Researcher: The target is a phage tail protein from Pseudomonas protegens, possibly a single domain of it: MADRYYLEVAEDSRVLFRFDNVVNRGSIPDSAKPVSPEVFAKTLERREGVPYLLEDGSIEFKLLSGMTPDERQARMERAWRDNELLRTGGLRDRHRDEAEIGIASTLSDDQYSELLGYIQALRAWPQSEYFPLIEHRPAPPFWLAEQTQ

The starting binder is a nanobody, numbered sequentially along its chain: QVQLQESGGGLVQAGGSLTLSCAVSGLTSDIPLVGWFRQAPGKEREFVAAILWDGSRTYYTDSVKGRFTISRDNAKNTVFLQMNSLKPEDTAVYYCAALDLGSYNFLYNPDDYDYWGQGTQVTVSS

Structure prediction before any mutation:
Amino acid sequence: MADRYYLEVAEDSRVLFRFDNVVNRGSIPDSAKPVSPEVFAKTLERREGVPYLLEDGSIEFKLLSGMTPDERQARMERAWRDNELLRTGGLRDRHRDEAEIGIASTLSDDQYSELLGYIQALRAWPQSEYFPLIEHRPAPPFWLAEQTQ
Amino acid sequence: QVQLQESGGGLVQAGGSLTLSCAVSGLTSDIPLVGWFRQAPGKEREFVAAILWDGSRTYYTDSVKGRFTISRDNAKNTVFLQMNSLKPEDTAVYYCAALDLGSYNFLYNPDDYDYWGQGTQVTVSS
């Protein structure tokens, strides 16, 4: 079919949105530009600043003009939270798939309940009065490190 | 603190019109995205429309293009969804949602939106 990965960029080339044509739940905007898998993956790297799509097709991370240390910390903490949602979402989806096809669950019922509670806490984290203080992050279930290799 | 409050839902006959409003306060990003999702009974939340806060870009899911218009009021922190030619398939709870510019990942994924309203029911009778 057509290209798989697309980026929507602003007039100054700042990356606004990412689209994966395999998993999108809607049409990709006509203004979105197709990009290679390598360029798409570059925009997901945890770096200071925000990604820009340069004229040569490469990605550069630039700090926004006037970004305060507090704004930078908040942006980095949201990135951490988003990565945790990706990781835990994979475990949740695996459990649901196992249940649907009737095979033995990797997680116990208690572990799955704890996982869902952690996911909910992660979703609420940016609205917490303690955000973005790392010491107040939602605490993951202790078993979670054993599920991520 | 970011707050989103929807209003304007209700019961309407097919072919009719409604305007939803979302009052937005507390956004601190330079270019936030504000939009609408909807959830029909037994279905997942789905993207409806969104607008960049500076007004430069609007986005719509295919099933509402030409019927729905998203806009914002420059003088008030309010986003509107004008819904015309309503169909029974448009029946859902409609949620206002917001995303700061630096956390944009995927336009259509509700997990990427940080802030949500309480929802307002829209019912379209045949």

Modeller: All structures and binding changes here are computed predictions, not measurements.

Researcher: Would P32L+L101F+F106Y be preferred over the starting binder?

Modeller: Yes, it is predicted to bind better and becomes the baseline. In CDR1, L32 grazes target R14, L16 and F17, where proline made no steady contact. In CDR3, F101 trades packing on target R14 and L16 for packing on L64 and a backbone hydrogen bond to R14. Y106 keeps phenylalanine's contacts with target R18, F19 and F40. Added hydrophobic contact may help, but no single mutation can be credited.

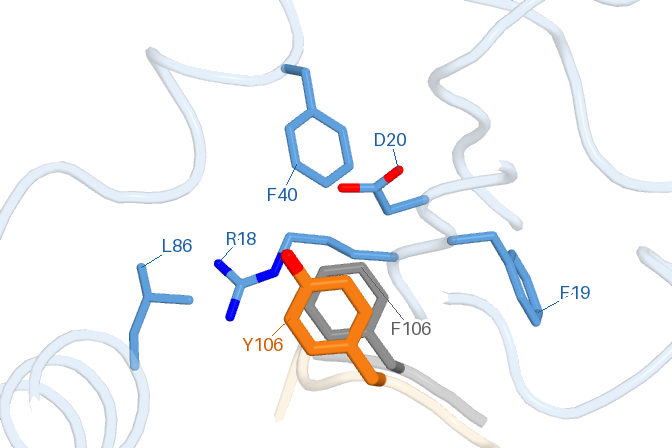
F106Y beside target R18, F19 and F40, with the old side chain gray, the new one orange and target residues blue. Each close-up shows one of several predicted models, with close polar atoms joined by dashes; some don't hold up in repeat predictions, and the text doesn't count them.

Researcher: How does Y59E+S103V+Y108W alter the interaction?

Modeller: The predicted interaction is greatly diminished, with no reliable pose. In the baseline, Y59 in CDR2 hydrogen-bonds to target E8 and lies against F17 and P29, so glutamate might be repelled by E8. Binder S103 bonds to target R14 through the backbone, and Y108 covers target F19 and the N24–S27 loop, where tryptophan may fit poorly.

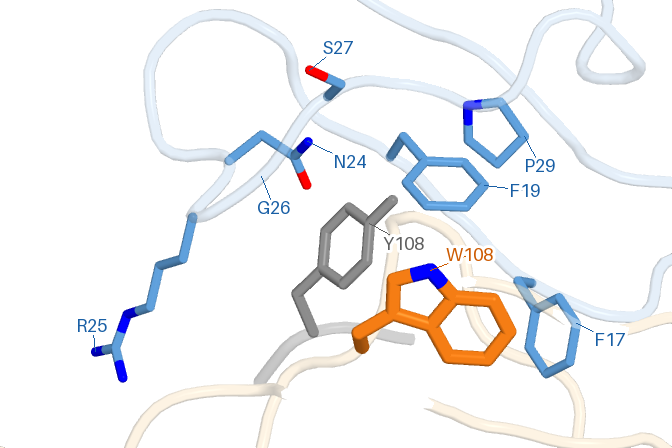
Y108W laid onto the baseline pose, near target F19 and N24–S27.

Researcher: Does L32F+Y106V+L107P retain less affinity than the baseline?

Modeller: Yes, it is predicted to retain less, and the pose shifts. F32 rests on target L16 and F17, and P107 keeps leucine's contacts with F17 and F19. The smaller V106 touches target F19 and N24 but loses R18 and F40, which suggests that this spot suits a ring.

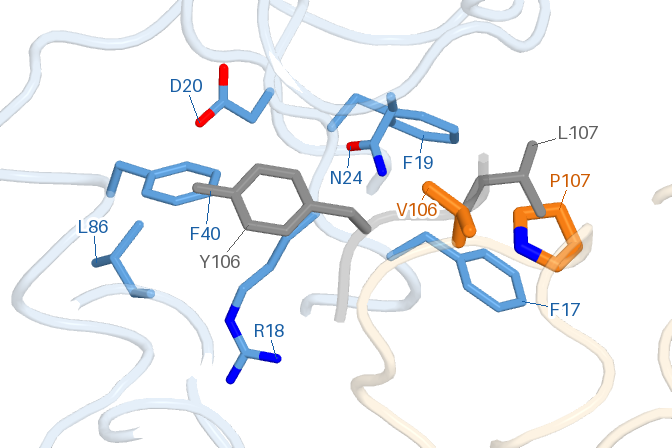
Y106V and L107P near target F17, R18, F19 and F40.

Researcher: Would F101Y+L107M+D114L be preferred?

Modeller: No, the baseline is predicted to bind far better. Y101 adds packing on target R14, V50 and R75 but loses the backbone bond to R14. M107 stays on target F17 and F19. L114 meets target P126 and Q127, giving up the salt bridge to R81, while binder D100 loses its bridge to R75. The lost polar contacts may outweigh the extra packing.

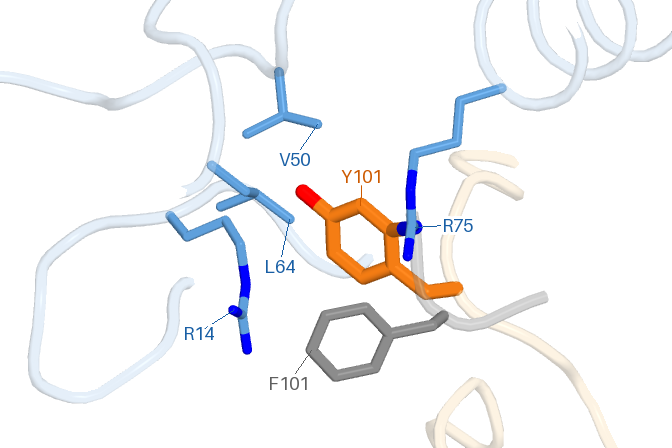
F101Y among target R14, V50, L64 and R75.

Researcher: What does L32R+Y59W+D112E do to the interaction?

Modeller: It is much diminished in the prediction, which finds no dependable arrangement. R32 would bring positive charge near target R14 and the hydrophobic L16 and F17. W59 lacks the hydroxyl that tyrosine offers target E8. Binder D112 only brushed target R81, so its contacts explain little.

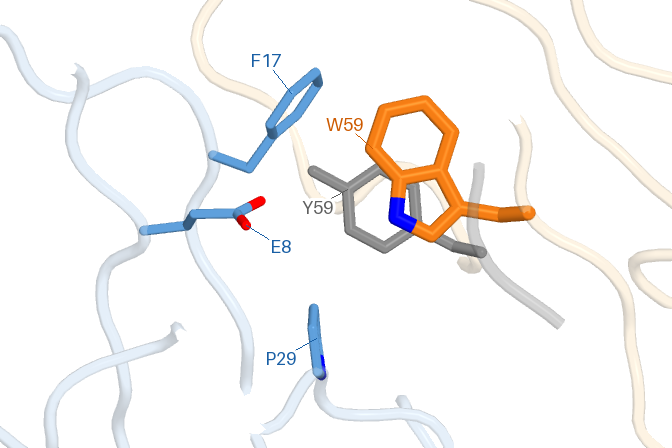
Y59W beside target E8, F17 and P29.

Researcher: Does L52F+Y113N+Y115I hold less affinity?

Modeller: Yes, far less is predicted, and its placement is uncertain. Binder L52 sits on target F17, where a ring might crowd it. In CDR3, Y113 only skims target R81, but Y115 hydrogen-bonds to R78 and lies against Q127. Isoleucine's side chain cannot make that bond.

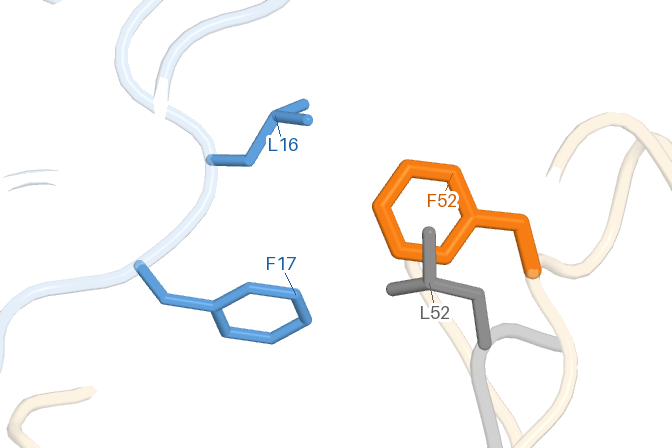
L52F beside target L16 and F17.

Researcher: Is F101L+Y104R+Y108H preferable to the baseline?

Modeller: No, the baseline's predicted binding is far stronger. L101 makes only glancing contacts. R104 leaves tyrosine's site on target V15, V50 and P51 for L44, D82 and N83. H108 hydrogen-bonds to target N24 but covers less of that loop. All three remove large aromatic rings, so lost packing is a plausible cause.

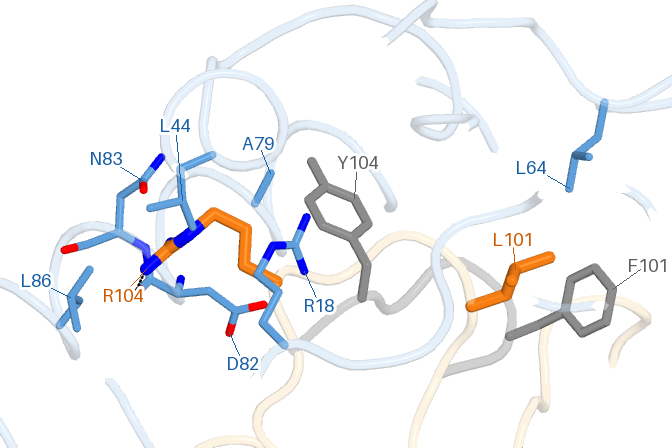
Y104R and F101L with target R18, L44, L64, D82 and N83.

Researcher: How does L107V+N109Y+Y115R change the interaction?

Modeller: The modelled interaction is sharply diminished, without a trustworthy pose. Valine may be too short to span target F17 and F19 as L107 does, and R115 would put positive charge where tyrosine bonds to target R78. Binder N109 had no lasting contact to lose.

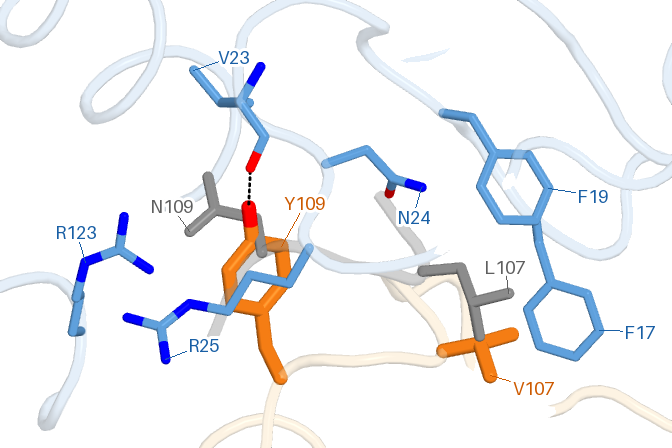
L107V and N109Y near target F17, F19, N24 and R25.

Researcher: Does F101L+L107I+D111F retain less affinity?

Modeller: Yes, less is expected. L101 loses its hold on target R14 and L64, while I107 preserves contact with F17 and F19. F111 lies against target R123 and A124 but cannot replace aspartate's salt bridges to R92 and R123. Binder D100 also loses its bridges to target R75 and R78, so weaker charge pairing may be responsible.

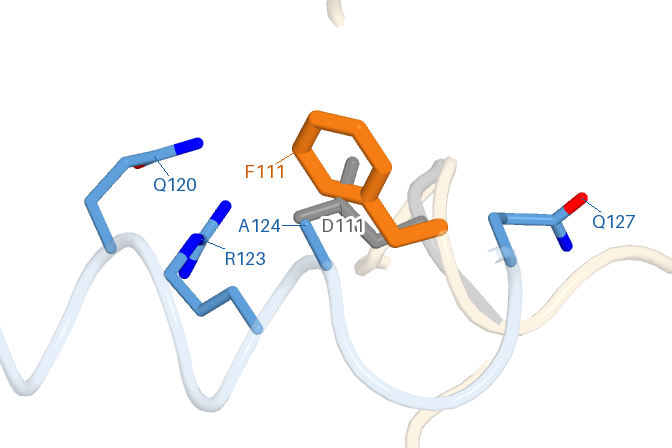
D111F near target R123, A124 and Q127, with the baseline laid onto the new pose.

Researcher: Would L52F+Y59E+Y106M be preferred?

Modeller: No, the baseline is predicted to bind far better, and this candidate has no convincing pose. It alters two binder contacts with target F17, places an acid near E8 and removes the ring lying on R18, F19 and F40. Any of these could contribute.

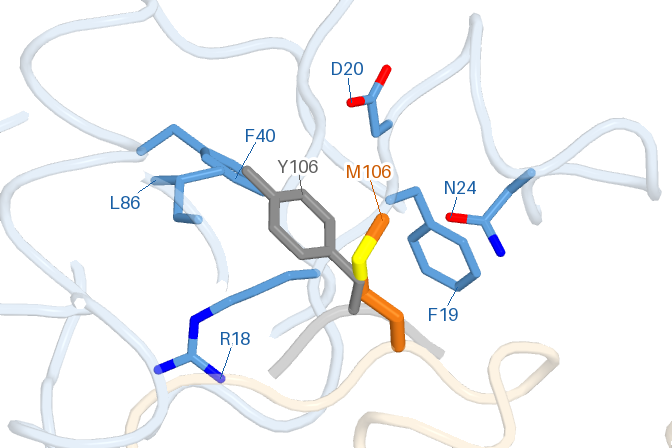
Y106M beside target R18, F19 and F40.

Researcher: How does S103M+Y108F+D111Y affect the interaction?

Modeller: The predicted interaction is diminished, and the binder shifts. M103 swaps a backbone bond to target R14 for packing on V50 and P51. F108 loses the hydrogen bond to target S27 and contact with R25 and G26. Y111 rests on target R123, A124 and Q127 without salt bridges. New packing again seems not to repay lost polar bonds.

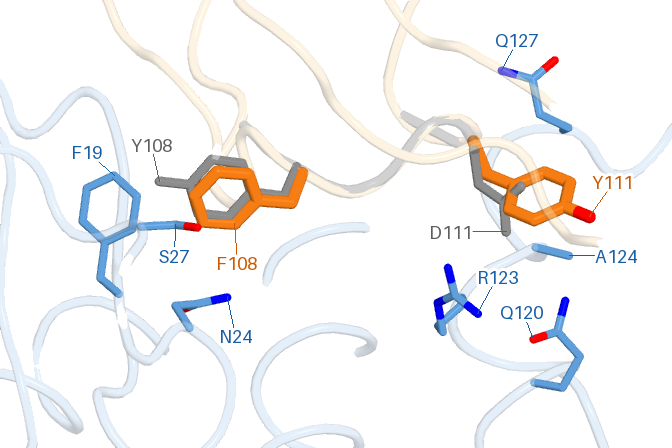
Y108F and D111Y near target F19, S27, R123 and Q127, with the baseline laid onto the new pose.

Researcher: Does D100E alone retain less affinity?

Modeller: Yes, the prediction is much less. Aspartate bridges target R75 and R78, whereas glutamate here pairs only with R78. Binder F101 and S103 lose their backbone bonds to target R14, and N105 its bond to D82. With these neighbours, the longer acid appears to unsettle CDR3.

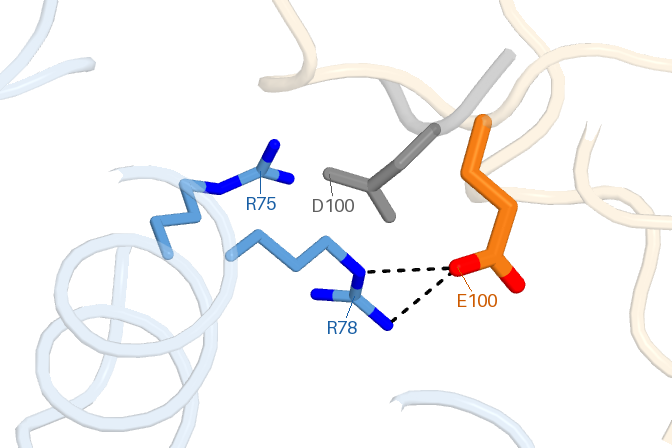
D100E beside target R75 and R78.

Researcher: Would D111P be preferred over the baseline?

Modeller: No, the baseline is expected to bind better. Proline contacts target R123, A124 and Q127 but forfeits the bridges to R92 and R123, and binder D100 lets go of target R78. Phenylalanine and tyrosine also lost the bridges at 111, suggesting that the charge matters.

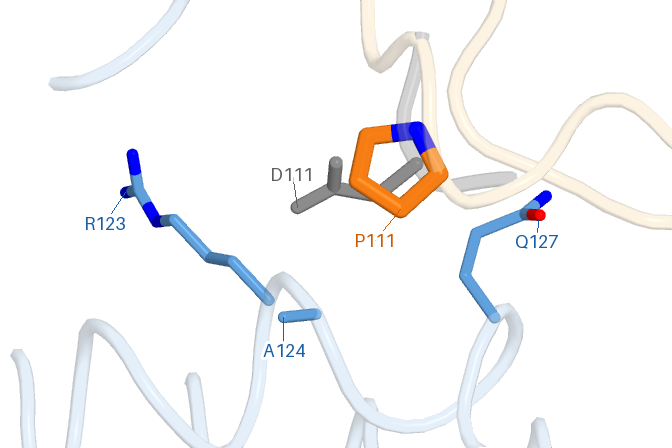
D111P near target R123, A124 and Q127, with the baseline laid onto the new pose.

Researcher: What does N105L+L107N+N109R do?

Modeller: It greatly diminishes the computed interaction and leaves the pose unresolved. Binder N105 pairs backbone to backbone with target R18 and hydrogen-bonds to D82, which leucine's side chain cannot do. N107 would set a polar group against target F17 and F19, and R109 adds positive charge near an arginine-rich surface.

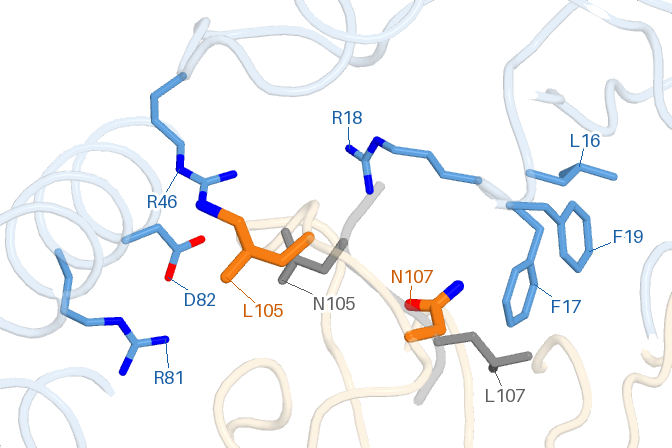
N105L and L107N near target F17, R18, F19 and D82.

Researcher: Does Y104R alone hold less affinity?

Modeller: Yes, far less is predicted. Arginine lies against target D82, abandoning V15, V50, P51 and the backbone bond to R18. This mutation is damaging by itself, probably because it vacates a hydrophobic site that suits the ring.

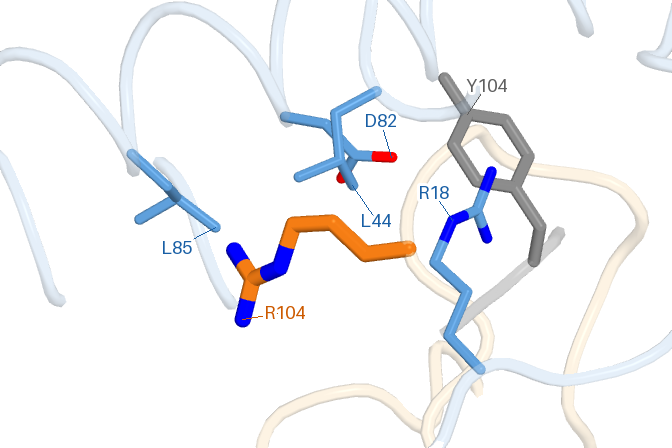
Y104R near target R18, L44 and D82, with the baseline laid onto the new pose.

Researcher: Would L33G+Y108R+P110V be preferred?

Modeller: No, the baseline is predicted to bind far better, and no credible pose emerges. G33 removes a side chain from target F17, while R108 replaces the ring on F19 with a charge near R25. Binder P110 hardly reaches target R25, though it may stiffen CDR3.

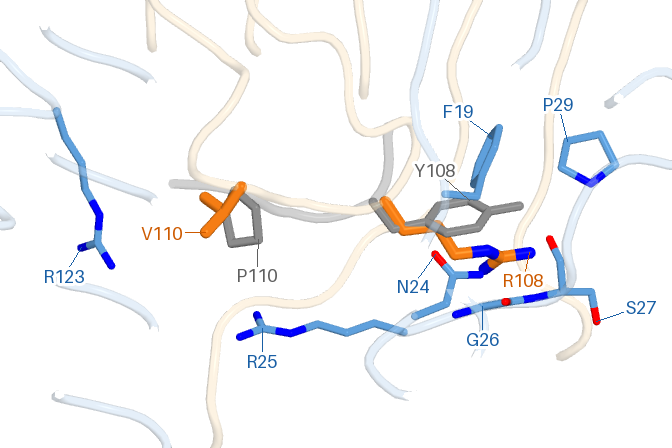
Y108R and P110V laid onto the baseline pose, near target F19 and N24–S27.

Researcher: How does D100E+N105S+D112F alter the interaction?

Modeller: The predicted interaction is greatly enhanced, and this becomes the baseline. F112 rests on target D82, L85 and L86, where aspartate only grazed R81. S105 gives up the bond to target D82 but pairs with the backbones of both L16 and R18, and binder Y106 gains target L86 while losing F19. E100 bridges only target R78. Since D100E alone fared badly, the gain probably comes from the new hydrophobic contact, the extended backbone pairing or the combination.

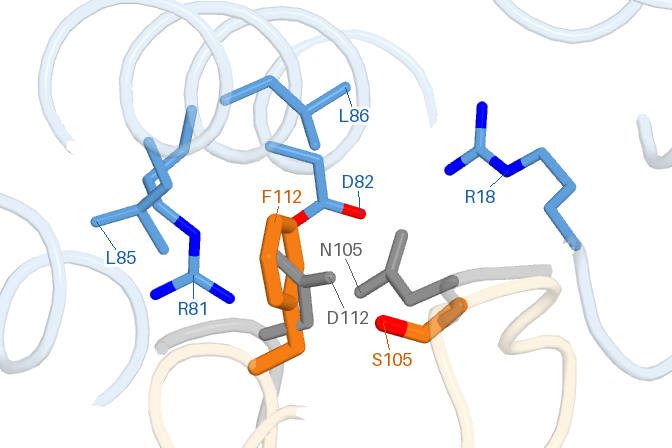
N105S and D112F near target R18, D82, L85 and L86.

Researcher: Does G102L retain less affinity than this baseline?

Modeller: No, it is predicted to hold more, so it is kept. Glycine only skimmed target V50, L64 and R75, while leucine lies against R75 and makes a backbone hydrogen bond to it. Binder F101 leaves target L64 but regains its bond to R14. Leucine seems to fill space that glycine left unused.

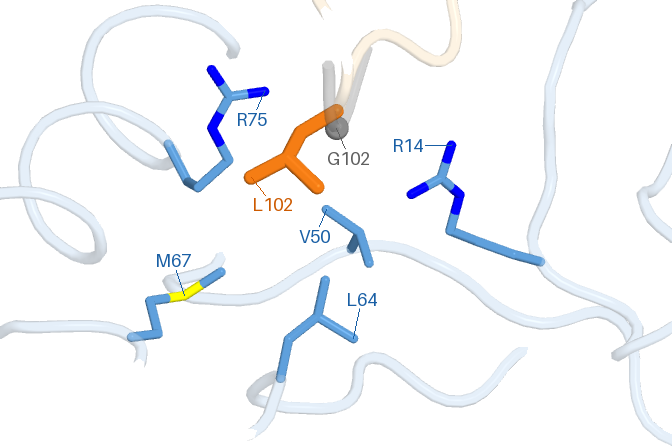
G102L among target R14, V50, L64, M67 and R75.

Researcher: Which design is best overall?

Modeller: The one carrying P32L+D100E+L101F+G102L+N105S+F106Y+D112F, with a confidently modelled interface and far better predicted binding than the start: QVQLQESGGGLVQAGGSLTLSCAVSGLTSDILLVGWFRQAPGKEREFVAAILWDGSRTYYTDSVKGRFTISRDNAKNTVFLQMNSLKPEDTAVYYCAALEFLSYSYLYNPDFYDYWGQGTQVTVSS

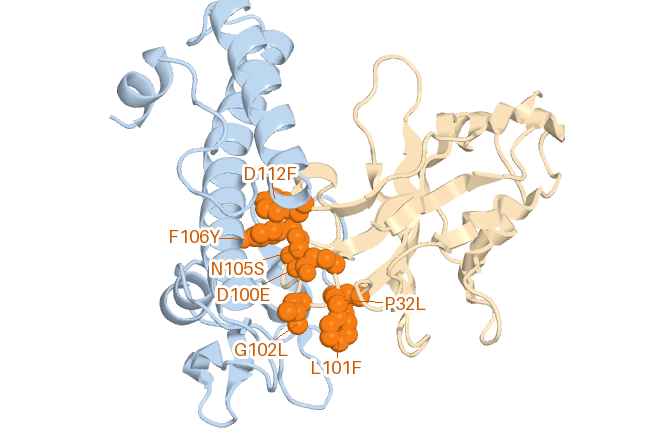
The final complex, with the target pale blue, the binder pale orange and side chains that differ from the start as orange spheres.

Researcher: What does this target want from a binder?

Modeller: The predictions favor hydrophobic cover of the target's L16–F19 strand by binder leucines 32, 33, 52 and 107, with backbone pairing from S105. They favor tyrosines at binder 59 for target E8, at 104 for V15, V50 and P51, at 106 for R18 and F40, and at 108 for the N24–S27 loop. On the target's helices, they favor binder L102 against R75 and F112 against L85 and L86. Acids at binder 100, 111 and 114 pair with the target's arginines, and in the final design E100 reaches both R75 and R78.

The clearest things to avoid are arginine at binder 104, losing the acid at 111, and lengthening the acid at 100 without accompanying changes. Replacing the tyrosines at 59, 106 or 108 also looks unfavorable, though that evidence comes only from combined mutations.